A binder for the thiamine biosynthesis protein ThiS, from Oceanospirillaceae, faces a mixed surface. Short strands present greasy side chains beside an acidic one, with amide-bearing loops nearby. The chemical problem is to cover the hydrophobic parts without stranding polar groups that give up their water on binding. All structures and outcomes here are model predictions, and experiments might show otherwise.

The target sequence is: MTLIINGKATTLDAQTLADALELLGYQSQQGRCVVALNQTIVPWVGASEQRLQDGDHIDVLGAITGG

The starting minibinder, 94 residues long, is: SPAVLDAIRRLLREHVSEPGARYRLYVFDEDGRLLVGLKDITPGENRVVEFLSFAVADDGEEVLDEVRRVARREVPVEEILRSDDSLTVTIVAQ

Predicted structure:
Amino acid sequence: MTLIINGKATTLDAQTLADALELLGYQSQQGRCVVALNQTIVPWVGASEQRLQDGDHIDVLGAITGG
Amino acid sequence: SPAVLDAIRRLLREHVSEPGARYRLYVFDEDGRLLVGLKDITPGENRVVEFLSFAVADDGEEVLDEVRRVARREVPVEEILRSDDSLTVTIVAQ
Repeated sequence: MTLIINGKATTLDAQTLADALELLGYQSQQGRCVVALNQTIVPWVGASEQRLQDGDHIDVLGAITGG
Repeated sequence: SPAVLDAIRRLLREHVSEPGARYRLYVFDEDGRLLVGLKDITPGENRVVEFLSFAVADDGEEVLDEVRRVARREVPVEEILRSDDSLTVTIVAQ
């Protein structure tokens, strides 16, 4: 599916927000980043229960993001 | 927590000044840590401006309500999304 991640269109084989975060290499950043799905913050512990739709916007913000 | 609010107030004053620019403030309380991110969402920019992390022992809901009030006082707020442990503020600088 195609997602908008930090403002960039990205194609990932992900069904949940947790899948996307793992594929993007953010799994080690739990507790160090804020993750938002369509402008709504999703706690990291809830990311595995959050299903994604094509065109969803994901923002990941941390001290090293974009760095 | 006066130090946390002071830091957020300074963050907003320092960065949210360009007329027509758009920002999003993300605030998340996770297990005694308050994570604060400011993002420039002006078309063509879309970048993280600043990220802050605080150790807080206070009631997270009270801190988020205080941050909401600070944001409304300091900057032109367009939209606020509030949950038990998070706050998202959309800002359109004037």

It serves as the first baseline, although the model cannot place it reliably on the target. Mutations always refer to the binder, and target residues are identified as such.

Design 1. How would you characterise the impact of V48Q on the bound state?

Result: The bound state is predicted to be greatly stabilised. With valine at this position in the binder's third strand, there is no dependable pose to inspect. Q48 lies against target L61 and hydrogen bonds to the backbone of target G62. Glutamine reaches further than valine and ends in an amide, so it plausibly fixes the binder in place by pairing with exposed backbone. V48Q enters the baseline.

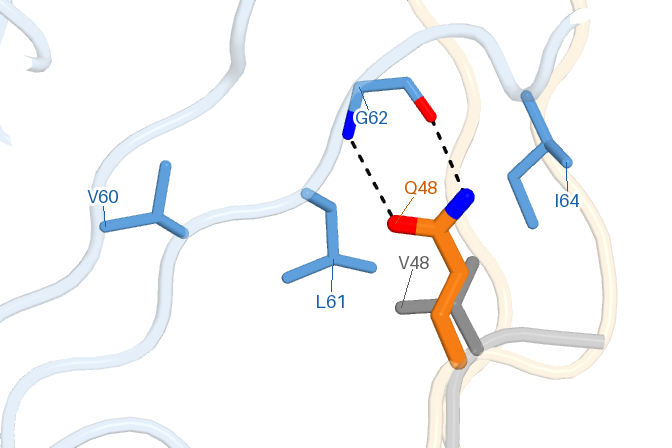
V48Q beside target V60, L61, G62 and I64, with the old side chain gray, the new one orange and target residues blue. Dashes in these pictures mark polar contacts in a single prediction; some don't hold up in repeat predictions, and the text doesn't count them.

Design 2. Does the E30D/L87E variant outperform the baseline at binding?

Result: No, it is predicted to underperform badly, and it loses any reliable pose. In the baseline, E30 in the first strand only grazes target G31, and L87 in the fifth only grazes target I41. Such light contacts hardly explain the collapse. Replacing leucine with a charge may disturb the binder's own core, but the two mutations cannot be separated. Both are discarded.

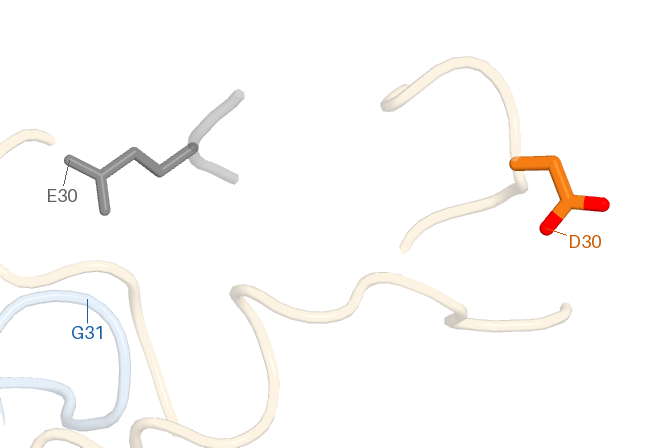
E30D near target G31, with the variant overlaid on the earlier pose.

Design 3. Characterise the effect of S53I/L81I on binding to the target.

Result: Favourable: predicted binding improves. Position 53, in the third strand, has no lasting target contact as either residue, and I81 in the fourth meets target Q39 just as leucine does. The gain appears elsewhere, as binder F51 settles against target R32, C33 and V34. Isoleucine suits strands, so the mutations may steady the sheet that presents this ring, though neither can be credited alone. Both join the baseline.

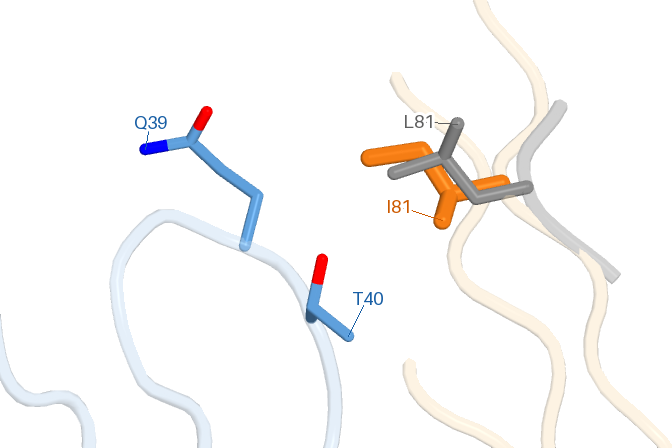
L81I with target Q39 and T40.

Design 4. What impact does F28L/Q48T have on the bound state?

Result: The modelled bound state is destabilised. In the first strand, F28 touches target I41 and P43, whereas leucine touches target V34 and I41. T48 merely brushes target L61 and G67, and the hydrogen bond to target G62 is gone, probably because threonine is too short. Binder Y26 also loses its packing with target D59. New hydrogen bonds from binder R24, E30 and N46 do not make up the difference, and the baseline stands.

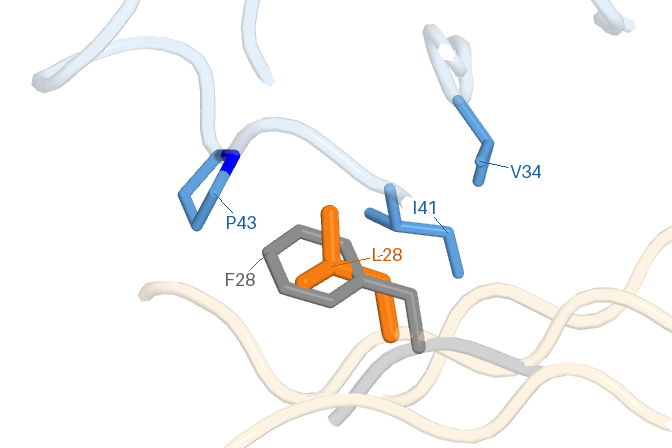
F28L among target V34, I41 and P43.

Design 5. Does the N46Y variant bind better than the baseline?

Result: No, it is predicted to do far worse. N46 sits in a binder loop against target G7, and with tyrosine there the model finds no trustworthy placement. The larger ring may not be accommodated in these surroundings, but without a pose that remains a guess. The baseline is unchanged.

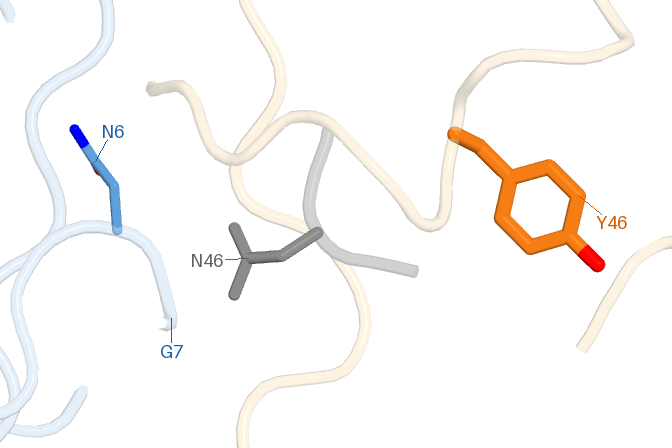
N46Y near target N6 and G7, with the variant overlaid on the earlier pose.

Design 6. Characterise the effect of K39L/N46Y on binding.

Result: Favourable: computed binding improves. K39, in the binder's second strand, forms a salt bridge with target D59 and a hydrogen bond to target N6. Leucine gives these up and nestles against target D59 and L61. Y46 now covers target N6, G7 and D59 and hydrogen bonds to that aspartate, while binder F28 gains contact with target V34.

The only difference from design 5 is K39L, so the tyrosine's effect depends on position 39. Lysine and tyrosine probably compete for the same patch, and leucine leaves room for the hydroxyl to reach the carboxylate. Leucine without the tyrosine is untested. The pair is carried forward.

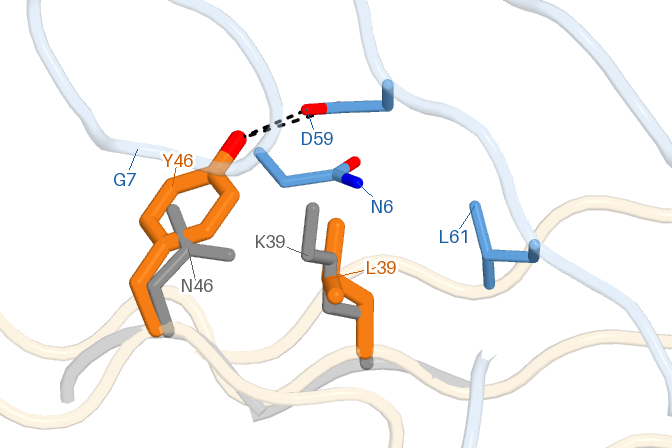
N46Y and K39L with target N6, G7, D59 and L61.

Design 7. How does S83R affect the bound state?

Result: The predicted stability is essentially unaltered. S83, in the fourth strand, makes no persistent target contact, while arginine reaches target T40. A flexible side chain resting on a small polar residue probably buries too little to matter. The baseline keeps serine.

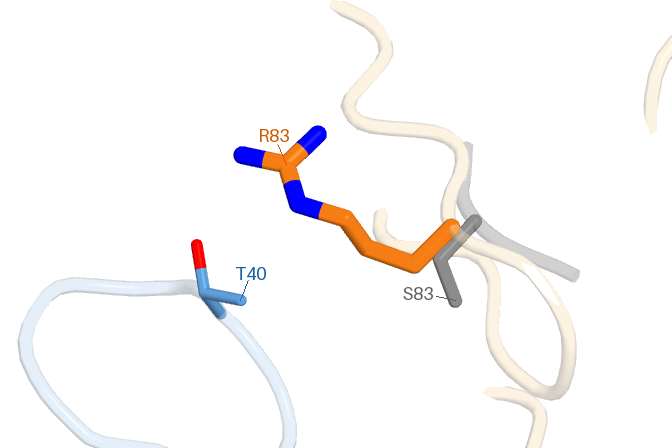
S83R beside target T40.

Design 8. Does the F54L variant outperform the baseline?

Result: No, they are predicted to perform alike. Neither residue at this third-strand position engages the target, and the swap preserves hydrophobic character. Binder F28 loses its contact with target V34 at no evident cost. F54 stays.

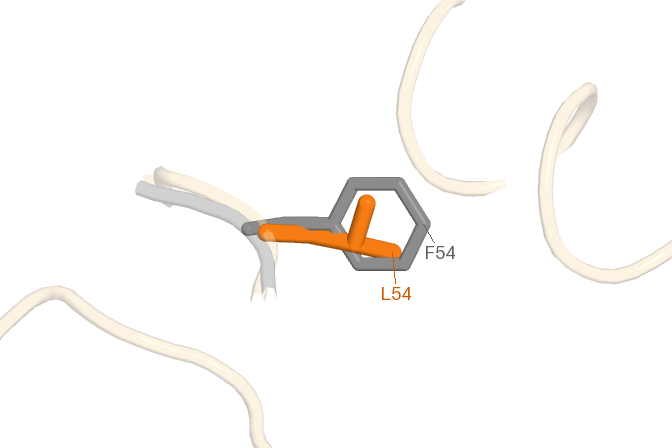
F54L, with no target residue close enough to draw.

Design 9. Characterise the effect of Y23H/G44P on binding to the target.

Result: Neutral: modelled binding is about the same. Position 23, in the first strand, stays out of contact, and proline in the loop at 44 just skims target G7, which glycine does not. Target D59 loses its hydrogen bond from binder Y46 and gains a salt bridge with binder R24, an exchange that may roughly balance. Neither mutation is kept.

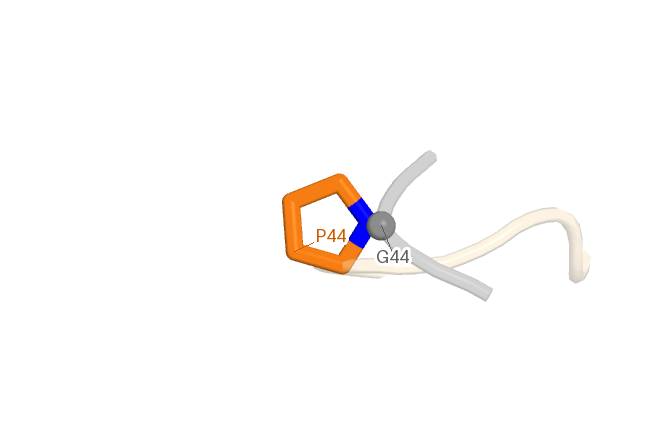
G44P, with no target residue near enough to show.

Design 10. How would you characterise the impact of Y26K/Y46L on the bound state?

Result: It is predicted to be severely destabilised, with no credible pose left. From the first strand, Y26 spreads across target V34, A36, Q39, I41, D59 and L61. Both it and Y46 hydrogen bond to target D59. Lysine could in principle pair with that acid, but it lacks a broad ring and brings charge to a largely greasy patch, while leucine has no hydroxyl. Either loss could be responsible, and the baseline retains both tyrosines.

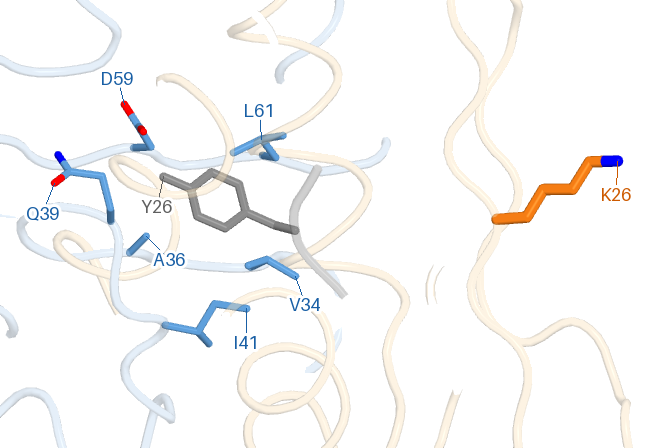
Y26K overlaid on the earlier pose, among target V34, A36, Q39, I41, D59 and L61.

Design 11. Does the S17T/S83R variant bind better than the baseline?

Result: No, the predictions are much alike. Loop position 17 has no regular target contact as serine or threonine, and R83 again reaches target T40. Since S83R alone is neutral, the conservative S17T seems to add nothing. Both are left behind.

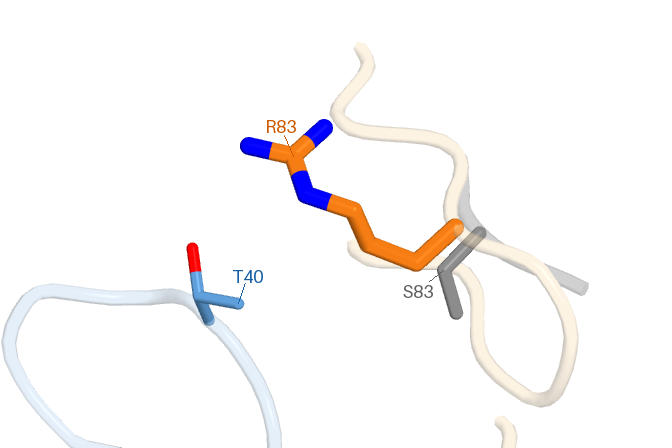
S83R next to target T40.

Design 12. Characterise the effect of E79R on binding.

Result: Neutral: predicted binding scarcely changes. E79, in the fourth strand, stays clear of the target. Arginine only glances off target Q39, and binder F28 slips from target V34. Tolerance of a charge reversal suggests that this position mostly faces solvent. The baseline holds.

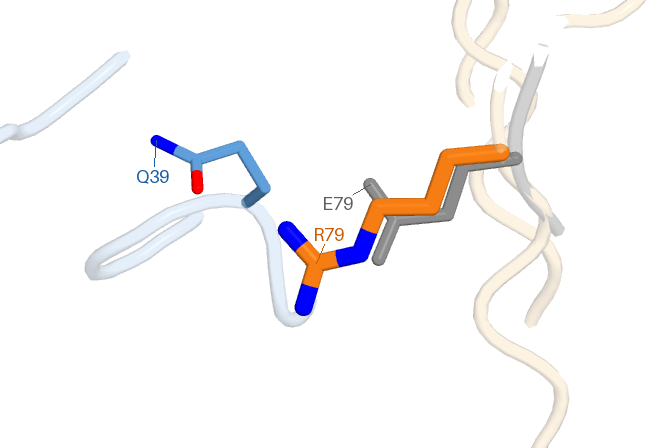
E79R near target Q39.

Design 13. What impact does G37W have on the bound state?

Result: The computed bound state is destabilised. G37, in the second strand, lightly touches target L61. Tryptophan presses against target V34 and L61 and hydrogen bonds to the backbone of target G62, and binder R24 gains a salt bridge with target D59. However, binder Y26 loses target V34, binder F28 loses target P43, and binder R33 loses its hydrogen bond to the backbone of target G31. The bulky indole appears to displace neighbours that already fit. Glycine stays.

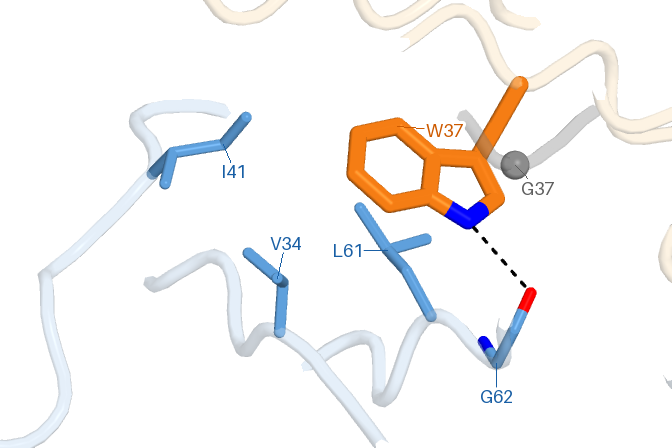
G37W among target V34, I41, L61 and G62.

Design 14. Does the F28L/G44P variant outperform the baseline?

Result: No, they are expected to perform alike. L28 keeps target V34 and I41 but lets go of target P43. P44 skims target G7, and target D59 again trades its bond with binder Y46 for one with binder R24. At the edges, binder E30 and L35 gain contacts while binder R33 and T88 lose some. Tolerance of leucine here points to Q48T as the likelier problem in design 4, although the backgrounds differ. Neither mutation is adopted.

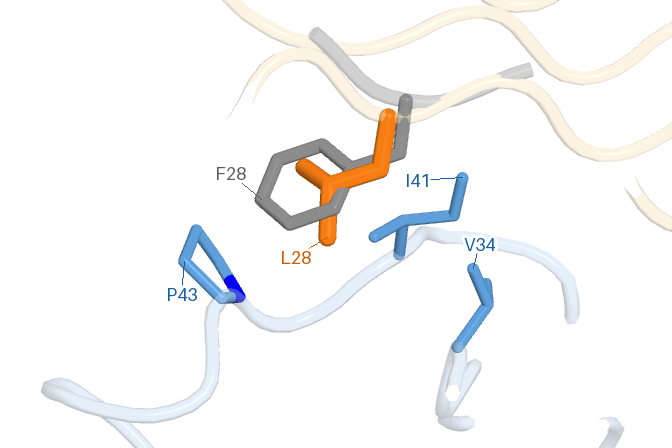
F28L with target V34, I41 and P43.

Design 15. Characterise the effect of R33V/F51L on binding to the target.

Result: Unfavourable: predicted binding suffers. R33, in the second strand, hydrogen bonds to the backbone of target G31, which a valine side chain cannot do. F51, in the third, spans target R32, C33, V34, L61, G62 and A63, and leucine retains only target G62. Binder F28 also leaves target V34. The shrunken footprint at 51 is the likelier cause, since design 14 tolerates losing the R33 bond, but neither mutation is tested alone. The baseline remains.

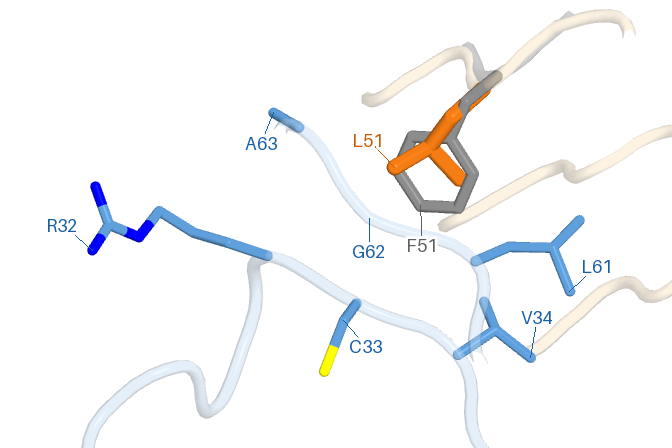
F51L with target R32, C33, V34, L61, G62 and A63.

Design 16. How does Y46S/S86Y affect the bound state?

Result: It is predicted to be destabilised. S46 touches target N6 and hydrogen bonds to its backbone, including a link between the main chains, but gives up the tyrosine's contacts with target G7 and D59. In the fifth strand, Y86 adds target T40 to serine's contact with target I41. Binder R24 pairs with target D59, and binder E45 meets target K8. These gains apparently fail to replace the ring at 46, though Y86 may carry its own cost. Both mutations are dropped.

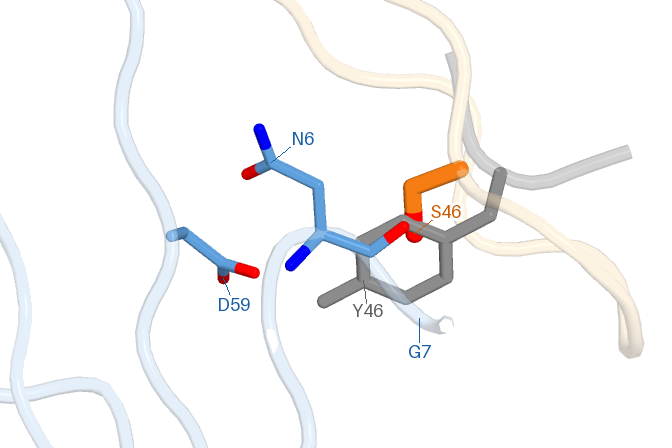
Y46S beside target N6, G7 and D59.

Design 17. Does the A55E/V75S variant bind better than the baseline?

Result: No, modelled binding is about equal. Position 55 in the third strand and position 75 in a loop make no sustained target contact before or after, which probably explains why more polar residues are tolerated. Binder F28 loses target V34, as in other neutral designs. The baseline is retained.

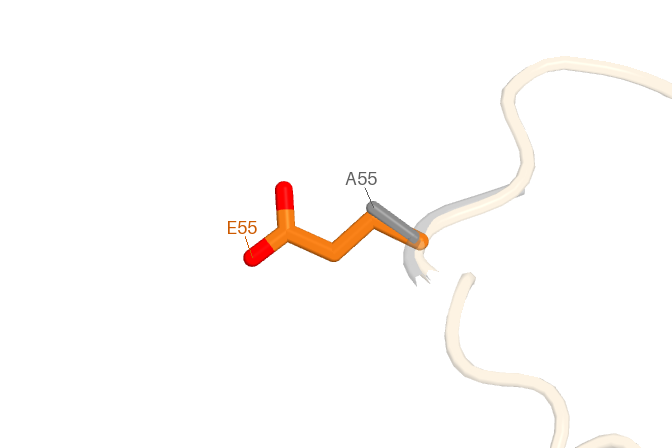
A55E, with no target residue close enough to draw.

The best design overall is design 6, which carries K39L/N46Y/V48Q/S53I/L81I. It is predicted to bind far better than the start, with a confidently modelled interface.

Its sequence is: SPAVLDAIRRLLREHVSEPGARYRLYVFDEDGRLLVGLLDITPGEYRQVEFLIFAVADDGEEVLDEVRRVARREVPVEEIIRSDDSLTVTIVAQ

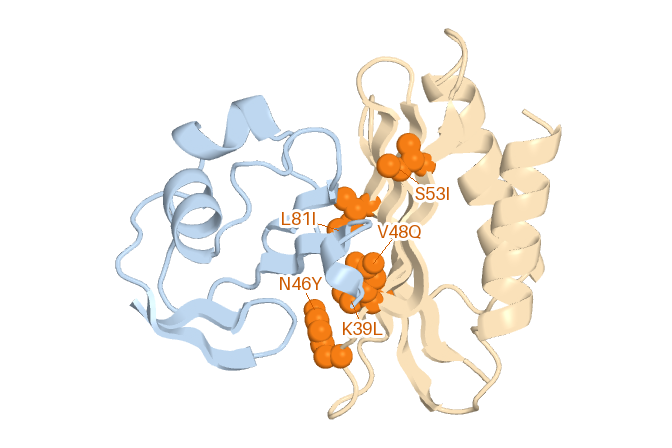
The final complex, with the target pale blue, the binder pale orange and side chains that differ from the start as orange spheres.

The predictions favour broad aromatic cover of this target's strands, secured by well-placed hydrogen bonds. Binder Y26 lies over the patch around target V34, I41 and L61, and binder F51 covers target R32 to V34 and L61 to A63. Binder position 48 favours glutamine, long enough to reach the backbone of target G62. Tyrosine at 46 works when paired with leucine at 39, joining Y26 in hydrogen bonding to target D59. At 28, either phenylalanine or leucine appears adequate beside target I41. The isoleucines at 53 and 81 are favoured as a pair, perhaps as structural support.

The predictions argue against bulk at binder position 37 and against Y46 alongside K39. Designs that remove the rings at 26, 46 or 51, shorten Q48 or put a charge at 87 also fare worse, though each carries a second mutation. Extra contacts at the rim, as from R79 or R83, bring no predicted gain, and no design that adds a salt bridge from binder R24 to target D59 comes out ahead.